Mutations in a nanobody directed at a RelE/ParE family toxin

The site on this target, a type II toxin-antitoxin system RelE/ParE family toxin from the DPANN group, poses a problem of mixed chemistry. Its largely helical surface sets hydrophobic side chains among acidic and basic ones, so a binder must cover nonpolar surface while accommodating nearby charges. All structures and binding outcomes here are computed, not measured.

Target sequence: MSYQLKWSNLALESLEKLPFEIAERILKKLDQVKENPKHFIEGLVGLDFKKVRVGDYRVLVDLLENEKIIAIRDLGHRKNIYKKYKTD

Starting nanobody (VHH): QVQLQESGGGLVQPGGSLRLSCIASGRTFIIFAMGWFRQVPGKERTFVSGIGWRSGRTYYVNSVKGRFTISRDRAKNTVYLQMNSLKPEDTAVYYCAARLLDSSGWYWGQGTQVTVSS

Co-folded model of the target and the binder:
């Protein structure tokens, strides 16, 4: 049974800012992730959420295994996305 | 599943105008973007115009800028293409396209013929 995606408002806004080609690649990747989430979803050191890699972009997610939900928190270029989540 | 239903094509003289409409319907879906592509027989389908569904940002191929205007009505799940100052080279089958957040590709309408001829 595949997982369902739930998008935060922040993640939707981030996706809308990307060029269509990049947004399309992210969406295609997420379709694969829905079918096999543990294969693609990676942990993050020092953070309680996880990531999916899509080229130079990162999709930040929570994996809710009981609900079969992948909650998409945010996304962005690997150089920038983690700046929001630094504790300093 | 989503279905796209186009309307508004037809025969028009050079310099004339047409307004295309496309309604998205079906089971629960969330639209990321909608747009228009066109195809001349024997050639690939090419991009004409697109609109981001939440943002309303518009994009046009250079050959139609200033003549075509894309818009949307989110409440009706409808995208429009106002085509002004039409030229014979705009003759094509025009396809509505939608990109959903919960799918891996574009959904396509059946196409509507636009013919610009004397």
């Amino acid at each position: 049974m595949s997982y369902q995606l739930k998008w935060s408002n922040l993640a939707l806004e981030s996706l809308e800012k990307l060029p269509f080609e990049i947004a399309e690649r992210i969406l295609k990747k997420l379709d694969q992730v829905k079918e096999n989430p543990k294969h693609f979803i990676e942990g993050l050191v020092g953070l309680d959420f996880k990531k999916v890699r899509v080229g130079d972009y990162r999709v930040l997610v929570d994996l809710l295994e009981n609900e079969k939900i992948i909650a998409i928190r945010d996304l962005g270029h690997r150089k920038n996305i983690y700046k929001k989540y630094k504790t300093d | 599943q989503v279905q796209l239903q186009e309307s508004g094509g037809g025969l028009v003289q050079p310099g004339g105008s047409l307004r295309l409409s496309c309604i998205a319907s079906g089971r629960t879906f969330i639209i990321f973007a909608m747009g228009w592509f066109r195809q001349v027989p024997g050639k690939e389908r090419t991009f004409v115009s697109g609109i981001g569904w939440r943002s309303g940002r518009t994009y046009y191929v250079n050959s139609v800028k200033g003549r075509f205007t894309i818009s949307r009505d989110r409440a009706k799940n409808t995208v429009y293409l106002q085509m002004n100052s039409l030229k014979p080279e705009d003759t094509a089958v025009y396809y509505c396209a939608a990109r959903l957040l919960d799918s891996s590709g574009w959904y396509w309408g059946q196409g509507t013929q636009v013919t610009v001829s004397s």

Numbering is sequential along each chain rather than by an antibody scheme. Initially, binder F32 in CDR1 lies against target L15, F20, A23 and L27. In CDR2, R54 contacts target L12 and E16, and R57 hydrogen-bonds to the E16 backbone. In CDR3, R99 pairs with target E24 and rests on L27, while L101 meets target W7 and L12. All mutations are in the binder, and each trial is compared with the parent, the best design so far.

Trial 1. Variant D102T is predicted to bind about as well as the parent. Both side chains at this CDR3 position only graze target K34, so the charge appears to contribute little. Binder S55 gains contact with target E16, but the parent is retained.

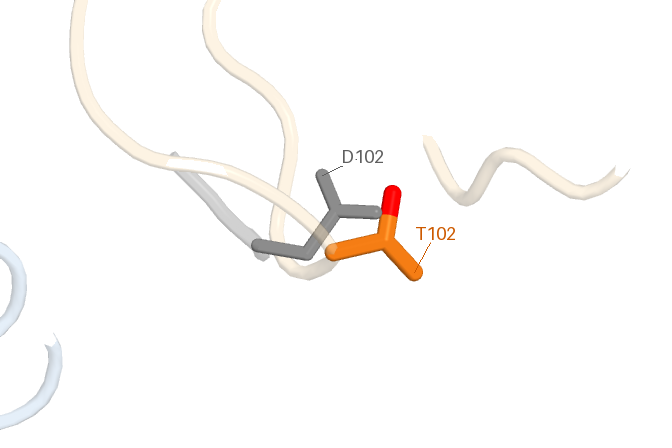
Close-up of D102T, with the old side chain gray and the new one orange; target residues, blue in these close-ups, are too distant to be drawn here. Each close-up shows one of several predicted models, with close polar atoms joined by dashes; some don't hold up in repeat predictions, and the text doesn't count them.

Trial 2. The S55R/R57Q variant looks neither better nor worse than the parent in the model. In CDR2, R55 turns a marginal contact into packing against target E16 and K17 and a hydrogen bond to the E16 backbone, which Q57 gives up. The changes may cancel, even with a new bond from binder S104 to target K34. Neither is kept.

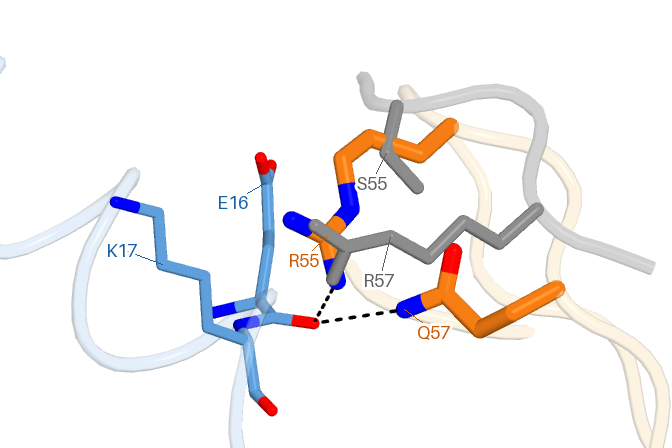
S55R and R57Q with target E16 and K17.

Trial 3. For G52L/W106Y, the prediction is a gain in affinity. In CDR2, L52 reaches target E16 and F20, where glycine made no steady contact. In CDR3, Y106 settles against target E24, which tryptophan only brushed. Better filling of the interface is a plausible cause, although the two contributions cannot be separated. Both are carried forward.

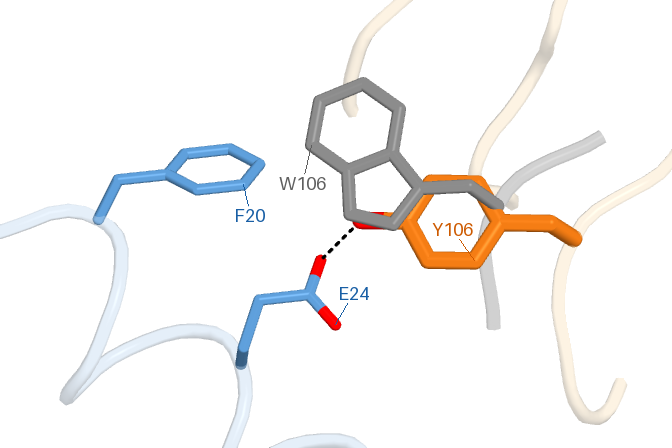
W106Y with target F20 and E24.

Trial 4. Modelled binding of F32Y/R99L/S104G shows a gain over the parent. Y32 keeps target L15, A23 and L27 but leaves F20. L99 remains on target L27 without the arginine's salt bridges to E24 and D31, and G104 withdraws from close contact with target D31. Binder L101 gains a backbone hydrogen bond to target W7, while S55 loses one to E16. Leucine may suit this nonpolar spot better than a charge, but no mutation is isolated. All three enter the parent.

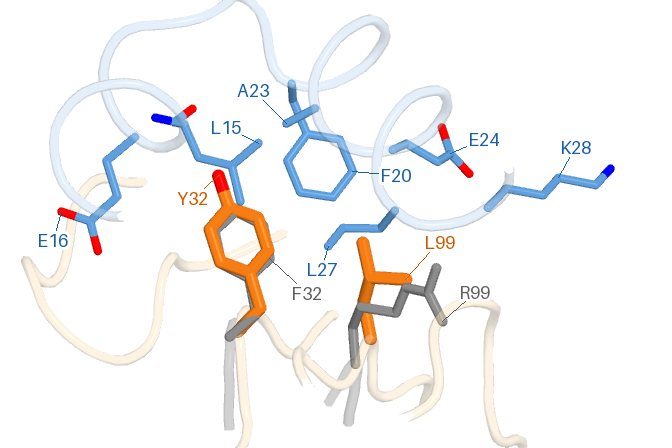
F32Y and R99L with target L15, F20, A23, E24 and L27 among the residues drawn.

Trial 5. In this binder, R57H/Y59D/G104A reduces predicted binding. H57 loses a faint contact with target E16. In CDR2, D59 abandons target F20, as does binder L52, and Y106 shifts toward F20 and loses its hydrogen bond to target E24. A104 adds contacts with target K28 and D31, apparently without compensating. A carboxylate may be ill suited to the neighborhood of F20. The parent stands.

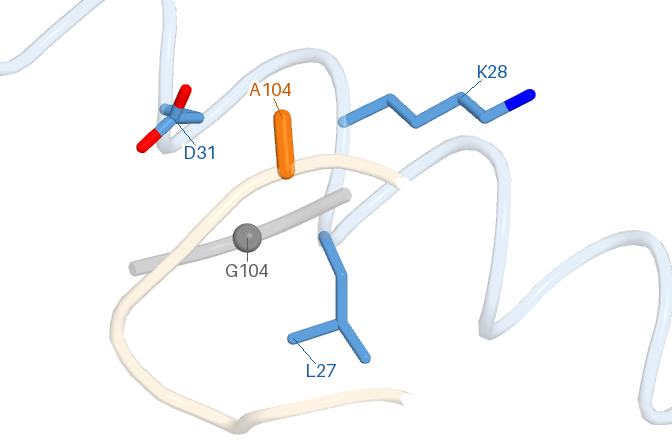
G104A with target L27, K28 and D31.

Trial 6. Variant G104H/Y106V behaves as a severely compromised binder in the prediction and is discarded. H104 gains a hydrogen bond to target D31. V106 still touches target E24 but has no polar group to bond with it, and the L101 backbone bond to target W7 disappears. Added bulk at 104 or the loss of the polar ring at 106 could be responsible.

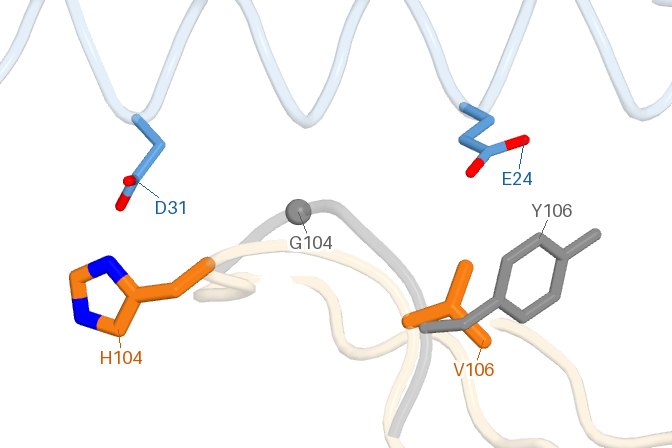
G104H and Y106V with target E24 and D31, the old binder laid onto the new pose.

Trial 7. The modelled Y32V/L99W variant looks like a far worse binder than the parent and is dropped. It cannot be placed reliably on the target, so its contacts are unknown. In the parent, both positions meet target L27. Valine may leave a gap there, or tryptophan may crowd it.

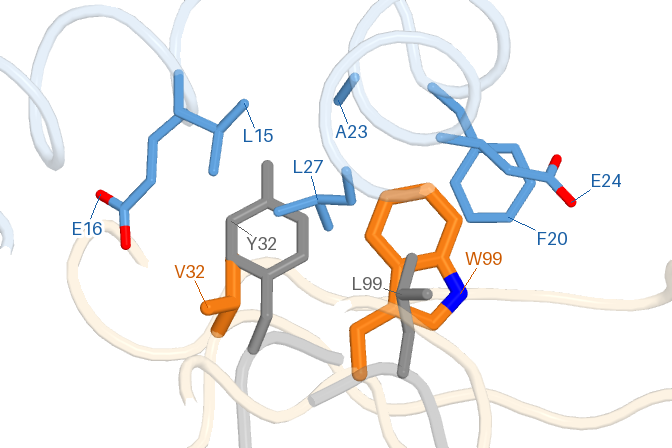
Y32V and L99W with target L15, F20, A23 and L27 among the residues drawn.

Trial 8. For Y59L/Y106H, the model suggests no real difference in affinity. H106 preserves both the packing and the hydrogen bond to target E24, consistent with a polar ring suiting this position. L59 and L52 lose target F20, and L101 loses its bond to target W7, so these contacts seem dispensable here. The parent is unchanged.

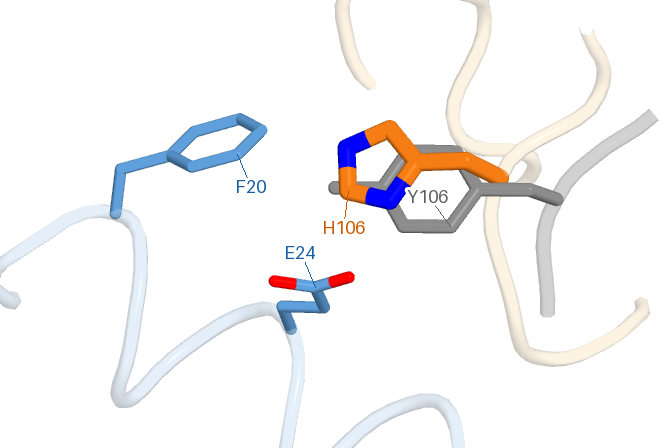
Y106H with target F20 and E24.

Trial 9. Computed binding of Y32R/D102Q shows a large loss relative to the parent. No dependable pose emerges. Y32 had covered target L15, A23 and L27, while D102 had made a backbone hydrogen bond to target K34. Since threonine was tolerated at 102, a charge facing the hydrophobic patch is the likelier cause. Both mutations are rejected.

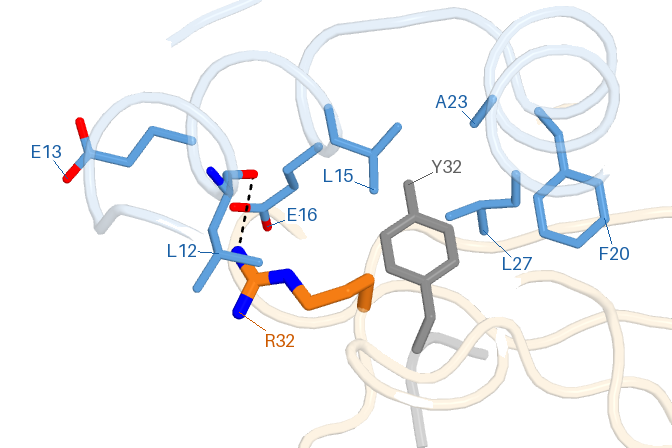
Y32R with target L15, F20, A23 and L27 among the residues drawn.

Trial 10. L100M does not appreciably alter predicted binding and is not adopted. Methionine, like leucine, only skims target L27 from this CDR3 position. The L101 backbone bond to target W7 again disappears without evident cost.

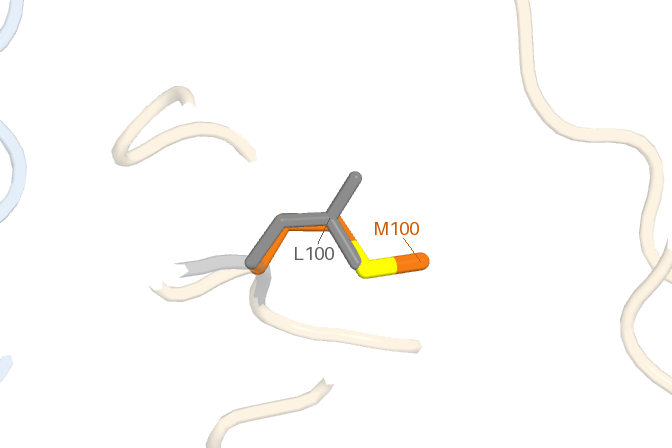
L100M, with no target residue near enough to be drawn.

Trial 11. Variant Y32N/S55L is predicted to be a greatly weakened binder and is set aside. The model finds no convincing placement. S55 had little contact with target E16 and earlier accepted arginine, so suspicion falls on the small, polar N32, a poor match for target L15, A23 and L27. An effect of L55 is not excluded.

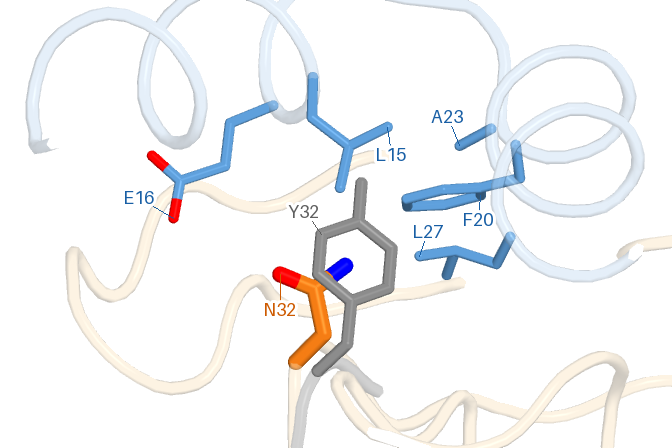
Y32N with target L15, E16, F20, A23 and L27.

Trial 12. The I30L variant looks like a better binder than the parent in the model and replaces it. Neither side chain at this CDR1 position makes steady contact with the target, so the contacts do not explain the gain. An effect on loop shape is possible.

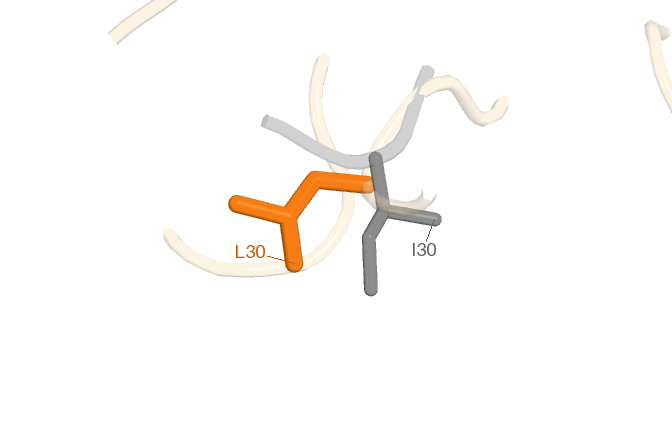
I30L, with no target residue within drawing range.

Trial 13. For Y32F/D102N, the expected affinity is essentially unchanged. F32 lacks the tyrosine's hydrogen bond to the target L15 backbone, but keeps L15, A23 and L27 and adds E16. N102 preserves the backbone bond to target K34, and G104 gains one to target D31. The ring at 32 appears to matter more than its hydroxyl. The parent is retained.

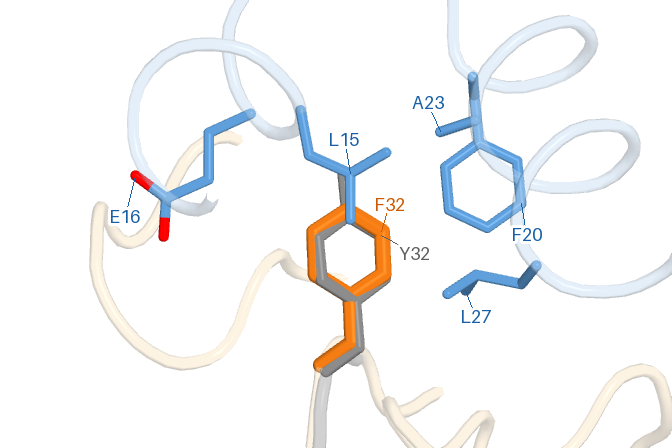
Y32F with target L15, E16, F20, A23 and L27.

Trial 14. Predicted binding of Y59P/D102T falls far below that of the parent. P59 is left with slight contact to target F20, and binder R54 loses its salt bridge to target E16, although S55 gains a bond there. T102 keeps the backbone bond to target K34 and was neutral alone. Because leucine at 59 also lost F20 without evident penalty, distortion of CDR2 by proline is the more plausible explanation. Neither is kept.

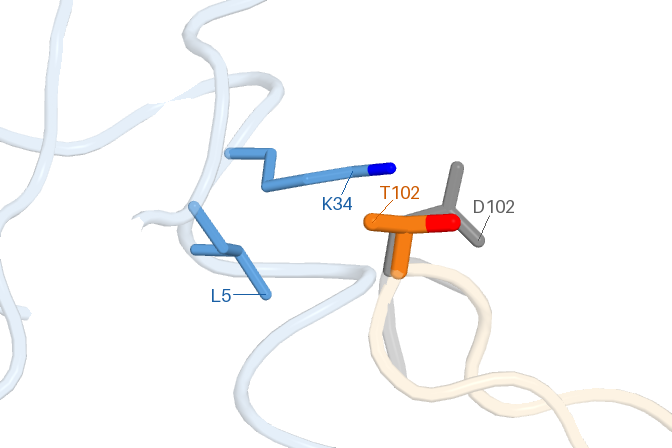
D102T with target L5 and K34.

Trial 15. In this binder, L100M/G105K boosts predicted binding, and both mutations are carried forward. M100 remains marginal to target L27, while K105 in CDR3 comes just within reach of target D31, where glycine had no steady contact. L100M alone was neutral in an earlier parent, which points to the lysine. Attraction to D31 may contribute, but no salt bridge is seen.

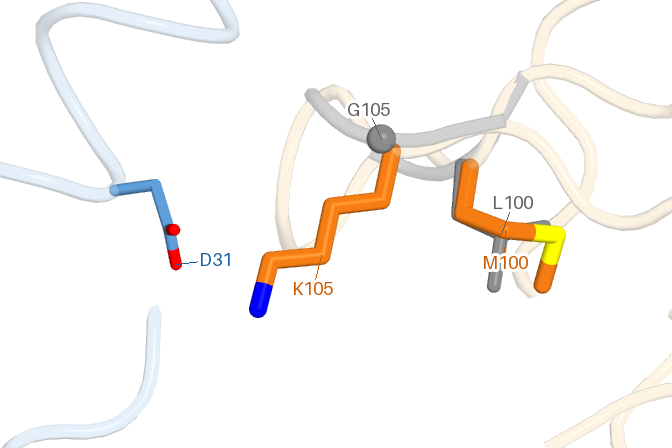
L100M and G105K with target D31.

Trial 16. Variant L101I behaves as the parent's equal in the prediction and is not adopted. Isoleucine keeps target W7 but loses L12, suggesting that either aliphatic shape covers this edge adequately.

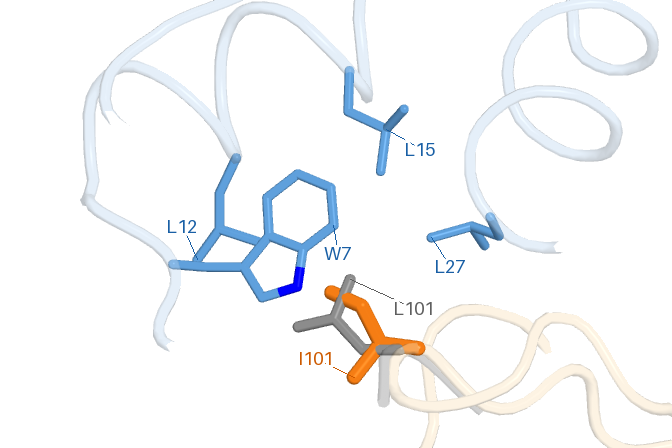
L101I with target W7, L12, L15 and L27.

Trial 17. The modelled L52M/R54Y variant looks like a worse binder than the parent. M52 preserves contact with target E16 and F20. Y54, however, forfeits the arginine's packing on target L12 and E16 and its salt bridges to E13 and E16. Binder Y59 also leaves F20, while Y32 and S55 pick up E16. Loss of the positive charge beside two glutamates is the probable cause, though untested alone. The parent stands.

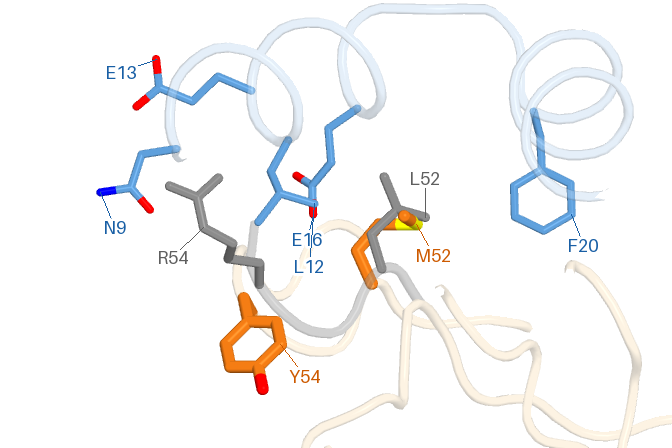
L52M and R54Y with target N9, L12, E13, E16 and F20.

Trial 18. For S103R, the prediction is a loss in affinity, and the mutation is rejected. Serine at this CDR3 position lightly touches target L27, K28 and D31. Arginine grazes D31 and K34 without forming a salt bridge, and L101 regains its bond to target W7. The contacts offer no clear explanation, although the nearby target lysines may disfavor a positive charge.

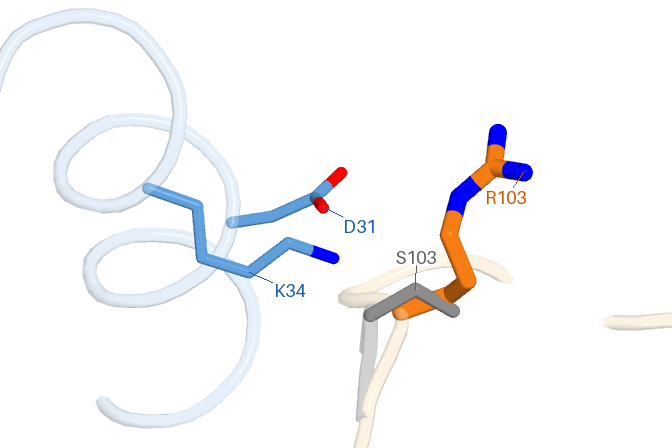
S103R with target D31 and K34.

The best design is the trial 15 variant, which carries I30L/F32Y/G52L/R99L/L100M/S104G/G105K/W106Y. It is predicted to bind far better than the starting nanobody, with a confidently modelled interface.

Final sequence: QVQLQESGGGLVQPGGSLRLSCIASGRTFLIYAMGWFRQVPGKERTFVSGILWRSGRTYYVNSVKGRFTISRDRAKNTVYLQMNSLKPEDTAVYYCAALMLDSGKYYWGQGTQVTVSS

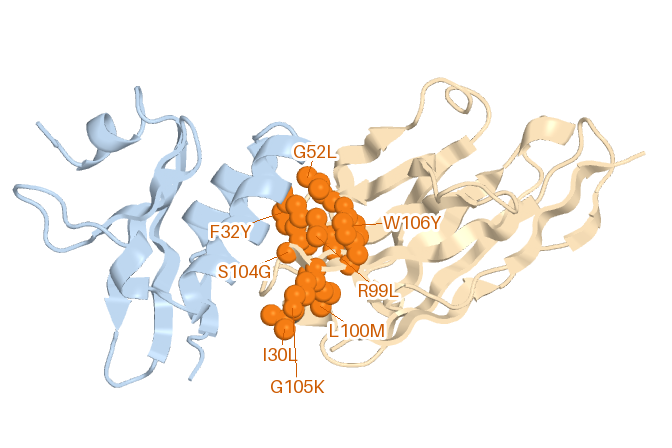
The final complex, with the target pale blue, the binder pale orange and side chains that differ from the start as orange spheres.

The predictions favor nonpolar coverage of target L15, F20, A23 and L27. An aromatic ring at binder position 32, tyrosine or phenylalanine, anchors this patch, supported by L52, L99, A33 and Y59. An aliphatic residue at 101 covers target W7. At the acidic margins, the models favor arginine at 54 for target E13 and E16, and a hydrogen-bonding ring, tyrosine or histidine, at 106 for target E24. Binder R57 and D102 add hydrogen bonds involving backbone atoms, and 102 tolerates threonine or asparagine. L30 and K105 are also favored, for less evident reasons.

The predictions argue against arginine at 103 and, on the evidence of combined mutations, against nonaromatic residues at 32, tyrosine at 54, aspartate or proline at 59, tryptophan at 99 and valine at 106. Position 104 seems best left as glycine, since added contact there with target D31 does not by itself signal better predicted binding.